# Refining a nanobody against a Lentisphaera CBM-cenC domain-containing protein

The target is a CBM-cenC domain-containing protein from Lentisphaera.

Target sequence: MRLLTLFMAVLFMANSSFAKELFKDPSFKKFKDYWWVKPHNEYESYKPVIKKGVFSVTTKHTSESHYYGLVGPVDLREGKKYLLTFEMNCDGQGMVNICARTTKKESGKKGRNKNKAKTKNKLVTLGLAHKEKDLQSGWKKYTCEFTATENPNSDQVPSIKILIGEFQGTVEIRNMSLKENSGGDAGGKKGKVTVTDI

Starting nanobody, numbered sequentially along its chain: QVQLVETGGGLVQPGGSLKLSCAASGSSISYYAMGWYRQAPGKQRELVATMVLKFPRISEDSVKGRFTISRDNAKNTVYLQMNSLKPEDTAVYYCNAGDIDDEDENYWGQGTQVTVSS

A model of the two together, with the target as the first chain:
Amino acid sequence: MRLLTLFMAVLFMANSSFAKELFKDPSFKKFKDYWWVKPHNEYESYKPVIKKGVFSVTTKHTSESHYYGLVGPVDLREGKKYLLTFEMNCDGQGMVNICARTTKKESGKKGRNKNKAKTKNKLVTLGLAHKEKDLQSGWKKYTCEFTATENPNSDQVPSIKILIGEFQGTVEIRNMSLKENSGGDAGGKKGKVTVTDI
Amino acid sequence: QVQLVETGGGLVQPGGSLKLSCAASGSSISYYAMGWYRQAPGKQRELVATMVLKFPRISEDSVKGRFTISRDNAKNTVYLQMNSLKPEDTAVYYCNAGDIDDEDENYWGQGTQVTVSS
């Protein structure tokens, strides 16, 4: 009886209901403090709205900037498994890119100028890269399981990105959550994304 | 364009503290991933800490618990508080302002020397 009780308690505690929320602002209550909409010039053009915990934007055309979207900095660590969830409502046509990425600064050509004014970034995928093309109106829950791969360089600024520059219409996003998922399915090199009706 | 000026480096005894400042001009730091990098002689430049909006991240495990990154938006300035300094922390410290998108440019300061020696 004591051994069975201890086994049941250990098994129950292994259920990841106690995982810590890793986003600083999962409900968009302090949006400008913890979330970016990039590129900044596209932000001014589209003027997204945060209302009652919902990020909303209407795009009128596919821009050449496929980088446009919602960006959430997070402290992703090599080899750790993560569960990303969010809800999204897309009324329009196109594609949404759901990814975990970092940048690293590439060494530039050593210059004629001893002051290195600038260098270029290189995009590195961190185990989540999903292009969603089956977008129907209505709220859907996106459940994304992935293992963060490490860039071998230490030059990293990890983030979750929901890129909508190739979508034309209205996109709404709410209820962001990111948790470590030690017992979860890692998926392949691009992660595993499941979409369910709400 | 953003221009970055680091200050606050110097010579300090082991166990001492320094606070580095990175003053930005020409653009708001709120548009960039602000970072502190360091480079010791003969070593590759390494990321120490980043500040994206109000999200801090200490990237180098050997400085966790000793270094703190902070910002002051009114002064358009990012700081690196360095406590319990060790000889291994000796390096030139660089401020960086970068975008986290691919192929965007990054801007560097000229660096400030930190030397931890008796």

Every structure and binding outcome here is a computed prediction, and none has been measured experimentally.

## R57L/E105Y

Q: Binder Arg57 in CDR2 forms a salt bridge with target Asp75 but lies near the like-charged Arg77. Binder Glu105 in CDR3 only grazes target Lys118. What does R57L/E105Y do?

A: It is predicted to improve binding and becomes the parent sequence, on which later mutants build. The nanobody shifts, with Leu57 against target Asp75 and Val157, and Tyr105 against target Lys118 and Lys120. An aromatic ring may suit those long lysine side chains, but neither replacement can be credited alone.

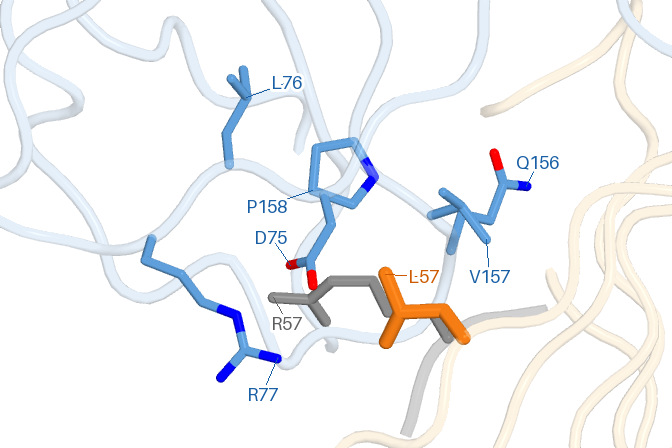
R57L near target Asp75, Arg77 and Val157, with the old side chain gray, the new one orange and target residues blue. These views use one predicted model apiece and draw its polar contacts as dashes; only those that persist from model to model count as bonds in the text.

## I100L

Q: Binder Ile100 in CDR3 rests against target Trp36. How does I100L fare?

A: Predicted binding is essentially unchanged, and the parent sequence stays. Leucine meets the same tryptophan, suggesting that this hydrophobic contact accepts either branching pattern.

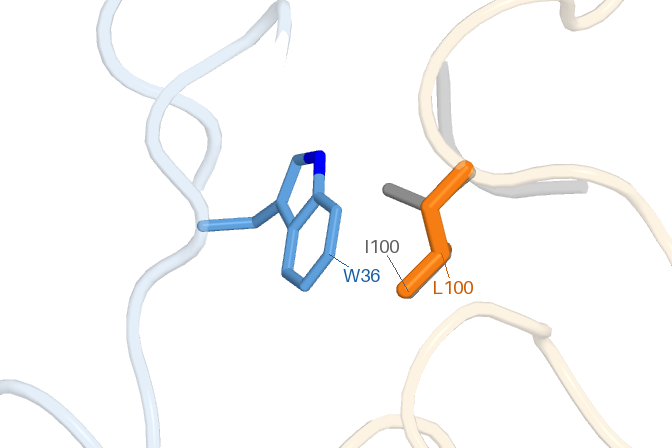
I100L beside target Trp36.

## L53N/Y107F

Q: Binder Leu53 in CDR2 lies along target Asp33, Tyr34, Trp35 and Trp36, while Tyr107 in CDR3 touches target Lys118. What follows from L53N/Y107F?

A: Predicted binding is weaker, so the mutant is dropped. Phe107 still touches Lys118. Asn53 hydrogen-bonds to the target backbone at Lys32 and Trp35 but loses packing with Tyr34 and Trp35. Polar bonds may be a poor trade on this aromatic stretch, although either replacement could contribute.

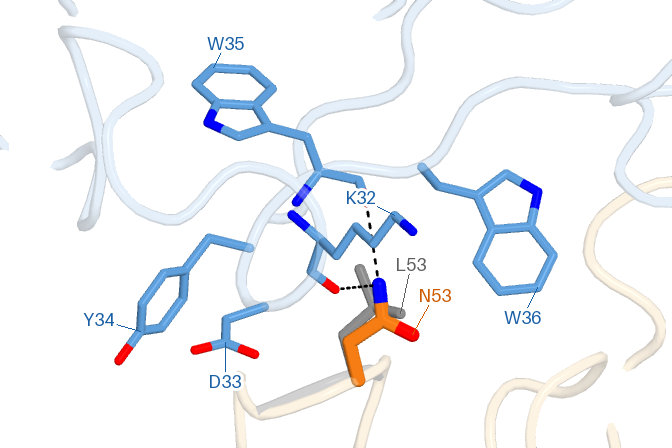
L53N along target residues Lys32 to Trp36.

## M51N

Q: Binder Met51 in CDR2 makes only glancing contact with target Val157. What is the effect of M51N?

A: The replacement is predicted to impair binding severely and is discarded. Asn51 has no persistent target contact, and the contacts do not explain so large a loss. Methionine may support the shape of the nanobody itself.

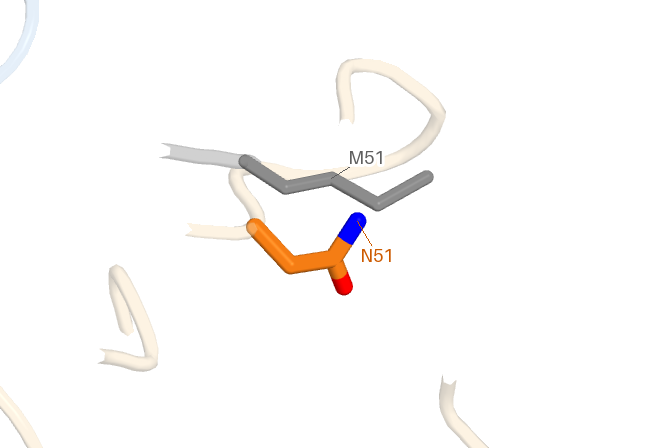
M51N, with no target residue close enough to be drawn.

## G98E

Q: Binder Gly98 in CDR3 scarcely reaches target Gln156. What happens with G98E?

A: Predicted binding is stronger, and this mutant becomes the parent sequence. Glu98 forms a salt bridge with target Lys105 and hydrogen bonds with Thr103 and Asn121. Its long acidic side chain probably engages polar partners that glycine leaves unused.

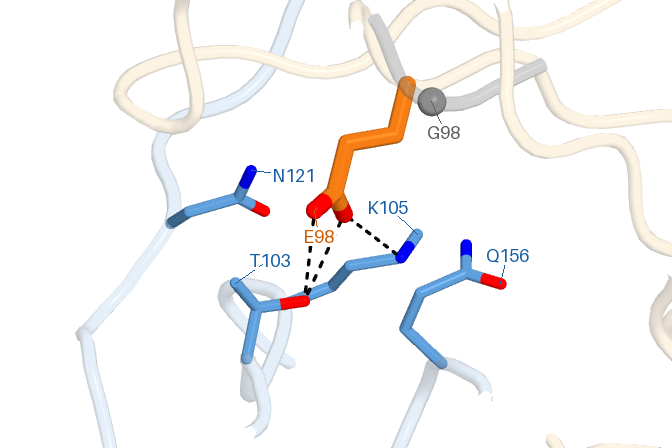
G98E among target Thr103, Lys105, Asn121 and Gln156.

## K54V

Q: Binder Lys54 in CDR2 holds target Asp33 through both a backbone hydrogen bond and a salt bridge. How does K54V compare?

A: It is predicted to diminish binding and is not kept. Val54 retains the backbone bond and adds contact with target Tyr34, but cannot pair with the aspartate's charge. The missing salt bridge is the likely cost.

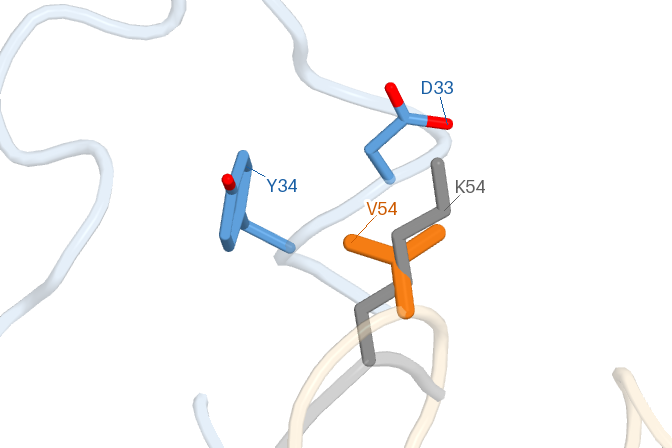
K54V beside target Asp33 and Tyr34.

## E98D/Y105D

Q: Binder Glu98 bonds with target Thr103, Lys105 and Asn121, and binder Tyr105 leans on target Lys118 and Lys120. What does E98D/Y105D bring?

A: The pair is predicted to impair binding, so the parent sequence stands. The shorter Asp98 keeps Lys105 and Asn121 but loses Thr103. Asp105 forms salt bridges with Lys118 and Lys120 but gives up a backbone hydrogen bond to Asn121. Added charge pairing apparently fails to offset the shorter reach, the missing ring or both.

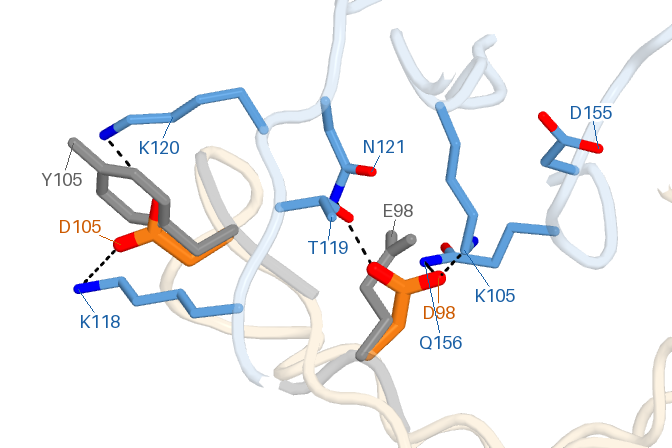
E98D/Y105D near target Lys105, Lys118, Lys120 and Asn121.

## K54T/N106Y

Q: Binder Lys54 pairs with target Asp33. Binder Asn106 in CDR3 hydrogen-bonds to target Asn121 and, backbone to backbone, to Thr119. What comes of K54T/N106Y?

A: Predicted binding is much weaker, and neither replacement is kept. Thr54 loses the salt bridge, while Tyr106 still touches its target neighbors but makes no hydrogen bonds to them. The bulky ring may disrupt backbone pairing, though its share of the loss is unknown.

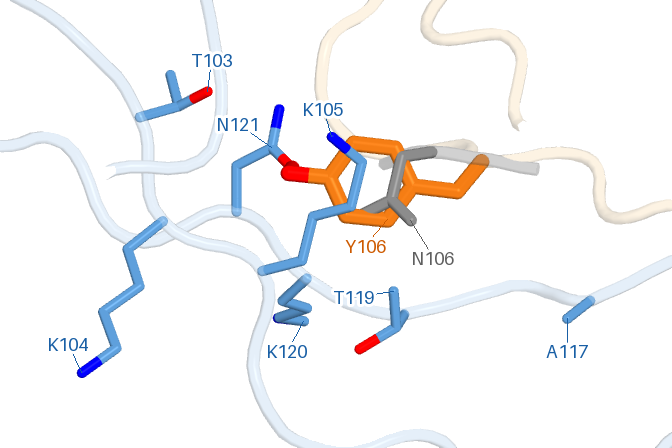
N106Y near target Lys105, Thr119 and Asn121.

## E98R/N106E

Q: Binder Glu98 and Asn106 both contact target Lys105 and Asn121, with Glu98 supplying the salt bridge. How does E98R/N106E perform?

A: This mutant is predicted to diminish binding greatly and is set aside. The nanobody moves, leaving Arg98 touching only target Gln156. Glu106 takes over the salt bridge to Lys105, but both positions lose their hydrogen bonds. A relocated charge pair seems unable to replace that network, and arginine may also be repelled by the lysine.

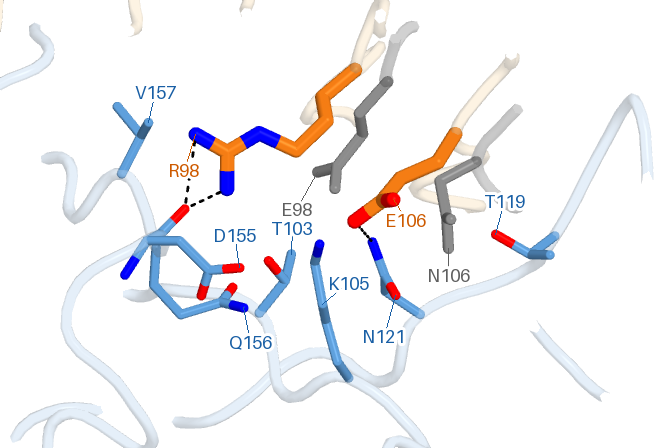
E98R/N106E near target Thr103, Lys105, Thr119, Asn121 and Gln156.

## I100L/N106S

Q: Binder Ile100 touches target Trp36, and binder Asn106 sits among target Lys105, Thr119 and Asn121. What does I100L/N106S do?

A: It is predicted to boost binding, and both replacements enter the parent sequence. Leu100 stays on Trp36. Ser106 hydrogen-bonds to Lys105 and Asn121 while preserving backbone pairing with Thr119. Since I100L alone makes little difference in an earlier parent sequence, the small, polar serine is the likelier source of the gain.

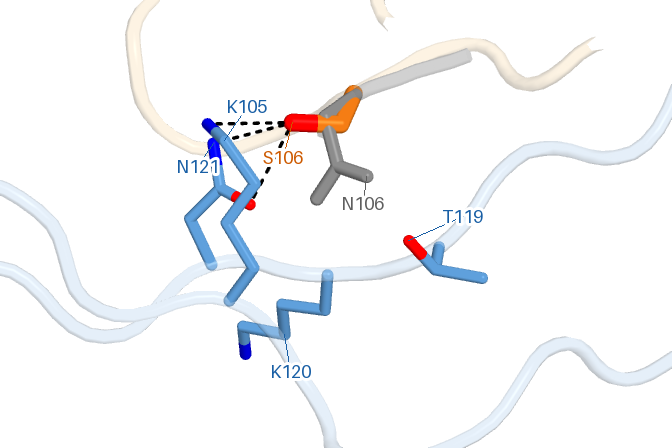
N106S among target Lys105, Thr119 and Asn121.

## Y105P

Q: Binder Tyr105 lies against target Lys118 and Lys120 and has a backbone hydrogen bond with Asn121. What is the result of Y105P?

A: Predicted binding becomes far weaker, so tyrosine stays. Of those contacts, Pro105 retains only Lys118. Proline offers less surface and constrains the backbone, which may distort CDR3 where it runs alongside the target strand.

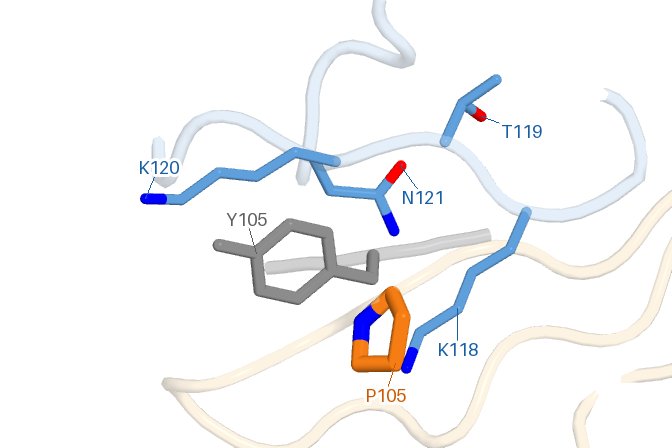
Y105P beside target residues Lys118 to Asn121.

## Y105W

Q: With binder Tyr105 still resting on target Lys118 and Lys120, how does Y105W fare?

A: Predicted binding stays about level, and the parent sequence is retained. Trp105 covers both lysines and target Thr119, although the backbone bond to Asn121 is absent. Either aromatic side chain appears to suit this surface.

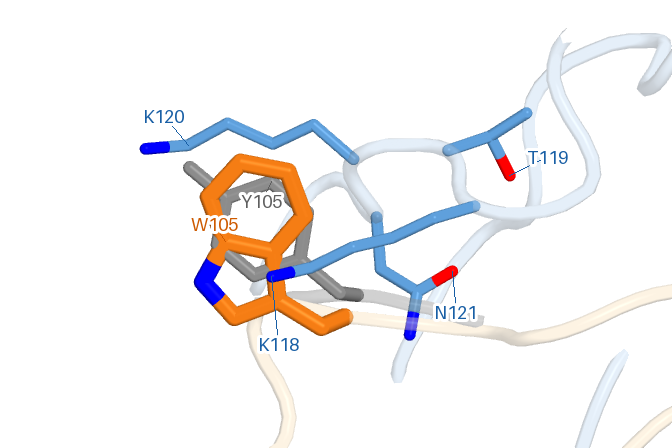
Y105W beside target residues Lys118 to Asn121.

## S30R/E103R

Q: Binder Ser30 in CDR1 brushes target Trp36, while Glu103 in CDR3 forms salt bridges with target Lys38 and Lys161. What follows from S30R/E103R?

A: The combination is predicted to impair binding sharply and is dropped. Arg30 remains marginal to the interface. Arg103 keeps a backbone hydrogen bond with target Asn121 but loses both salt bridges. Reversing the charge beside these lysines is the probable cause, though this mutant does not isolate it.

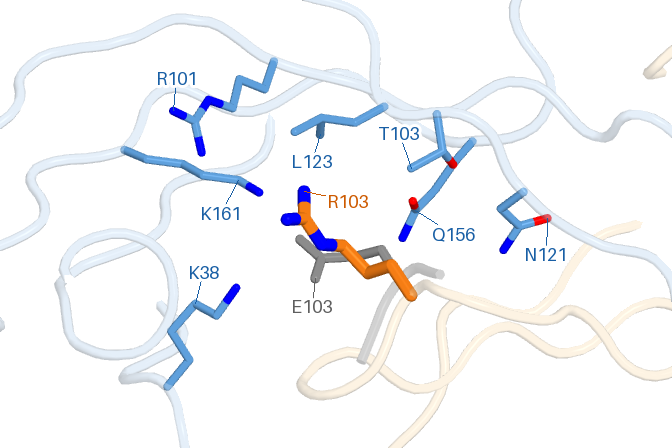
E103R near target Lys38, Thr103, Asn121 and Lys161.

## S106E

Q: Binder Ser106 hydrogen-bonds to target Lys105 and Asn121 and pairs with the backbone of Thr119. What happens with S106E?

A: Serine stays, because predicted binding is much weaker with glutamate. Binder Glu106 gains a salt bridge to Lys105 and still hydrogen-bonds to Thr119, but the backbone pairing and the Asn121 bond disappear. A compact fit seems to matter more here than complementary charge.

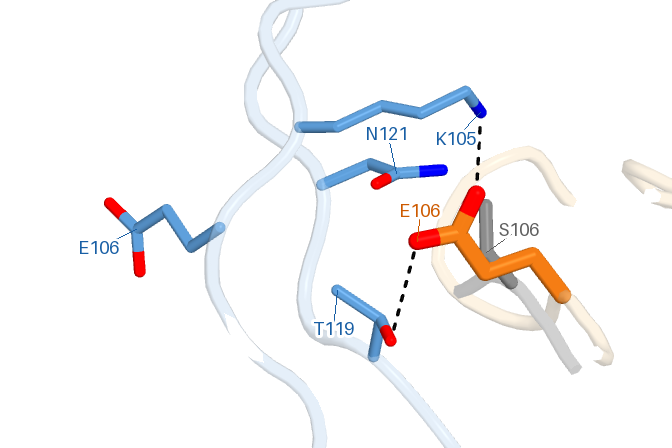
S106E near target Lys105, Thr119 and Asn121.

## L53N/E98Q

Q: Binder Leu53 covers target Asp33 through Trp36, and binder Glu98 bonds with target Thr103, Lys105 and Asn121. How does L53N/E98Q compare?

A: It is predicted to diminish binding greatly and is not adopted. The nanobody shifts, and Asn53 again trades packing for bonds to the target backbone. Neutral Gln98 keeps its Thr103 bond but loses Lys105 and Asn121. Disturbing both patches plausibly explains the loss, but their contributions cannot be separated.

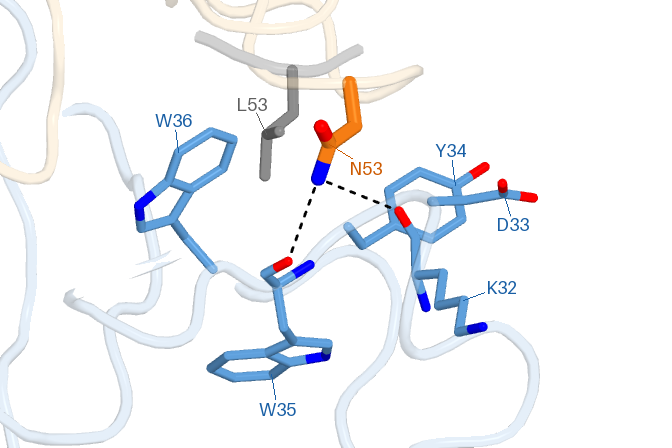
L53N along target residues Lys32 to Trp36.

## S30R/Y31F

Q: In the binder's CDR1, Ser30 skims target Trp36 and Tyr31 rests on target His40. What does S30R/Y31F bring?

A: There is little change in predicted binding, and the parent sequence stands. Arg30 hardly engages the target, while Phe31 touches both His40 and Trp36, so the tyrosine hydroxyl looks dispensable. Tolerance of Arg30 here also points to E103R as the damaging part of S30R/E103R.

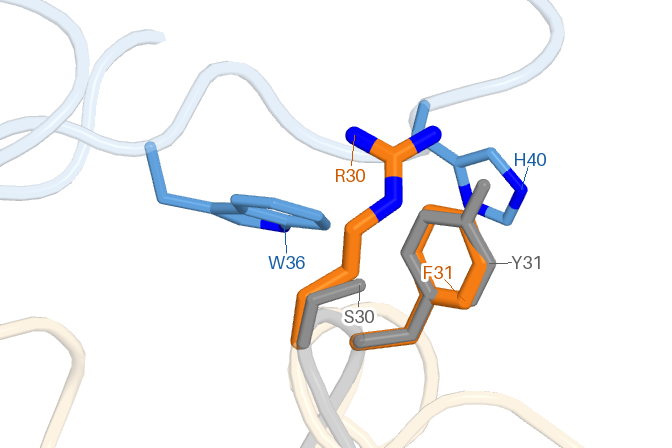
S30R/Y31F near target Trp36 and His40.

## F55V/L57R

Q: In the binder's CDR2, Phe55 contacts target Lys24, Pro73, Val74, Asp75 and Val157, while Leu57 touches target Asn153 and Val157. What is the effect of F55V/L57R?

A: Predicted binding is about the same, and neither replacement is carried forward. Val55 covers a smaller patch, target Tyr34 and Pro73. Arg57 regains its salt bridge with Asp75 and bonds to the backbone of target Leu76, though it again approaches Arg77. These gains and losses may cancel.

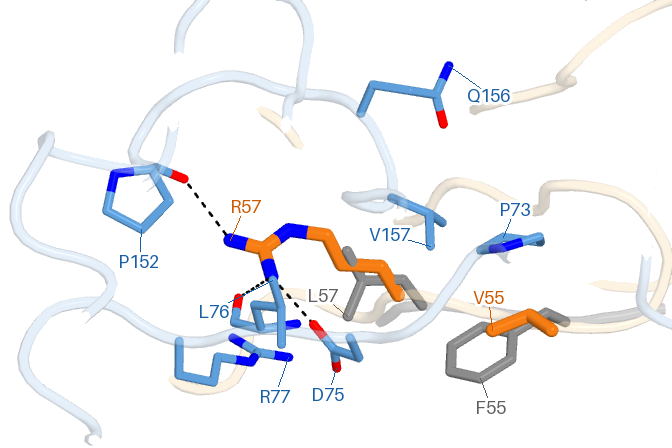
F55V/L57R near target Pro73, Asp75, Leu76, Arg77 and Val157.

## Y31G/T50H

Q: Binder Tyr31 leans on target His40, and Thr50 in CDR2 hydrogen-bonds to target Gln156. How does Y31G/T50H perform?

A: Predicted binding is weaker, leaving the parent sequence in place. Gly31 loses His40 and only grazes target Trp36, while His50 exchanges the Gln156 bond for contact with target Val157. Losing the tyrosine ring, the hydrogen bond or both could be responsible.

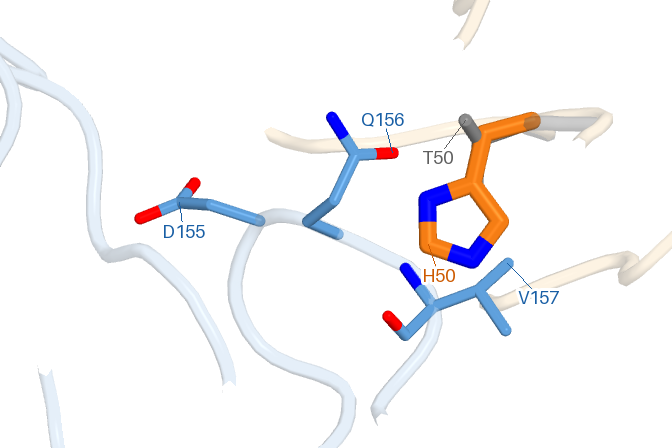
T50H near target Asp155, Gln156 and Val157.

## The design carrying R57L/G98E/I100L/E105Y/N106S

The best design overall carries these five replacements. Its predicted binding is much stronger than that of the starting nanobody, and its interface is modelled with confidence.

Final sequence: QVQLVETGGGLVQPGGSLKLSCAASGSSISYYAMGWYRQAPGKQRELVATMVLKFPLISEDSVKGRFTISRDNAKNTVYLQMNSLKPEDTAVYYCNAEDLDDEDYSYWGQGTQVTVSS

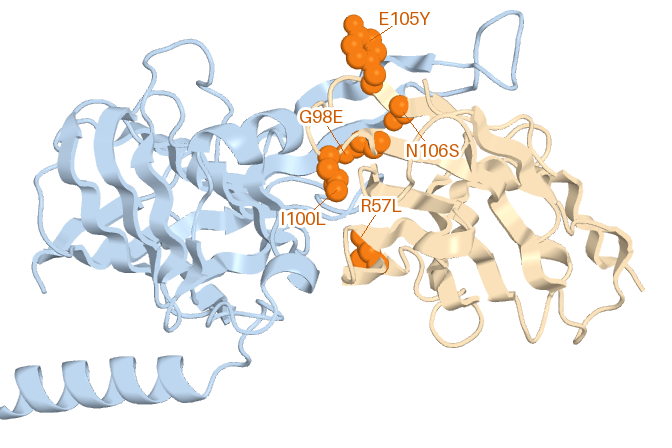
The whole final complex, with the target pale blue, the binder pale orange and the side chains that differ from the start as orange spheres.

## What this target wants from a binder

The predictions favor a CDR3 that meets the target's lysines with well-placed acidic side chains. Binder Glu98 has the reach and charge to join target Thr103, Lys105 and Asn121, while binder Glu103 pairs with target Lys38 and Lys161. Other binder positions appear to depend more on shape: tyrosine or tryptophan at 105 against target Lys118 and Lys120, a small polar serine at 106 that preserves backbone pairing with target Thr119, and leucine or isoleucine at 100 against target Trp36.

In the binder's CDR2, the predictions favor keeping Met51 and the positive Lys54, which faces target Asp33. Evidence from paired replacements, which is less certain, supports hydrophobic Leu53, hydrogen-bonding Thr50 and an aromatic residue at 31 in CDR1. Binder position 30 and the pair 55 and 57 seem more adaptable.

The predictions argue against proline at binder position 105, large side chains at 106 and, from paired replacements, positive charge at 98 or 103. A new salt bridge is not expected to strengthen binding if it costs the backbone pairing and close fit already in place.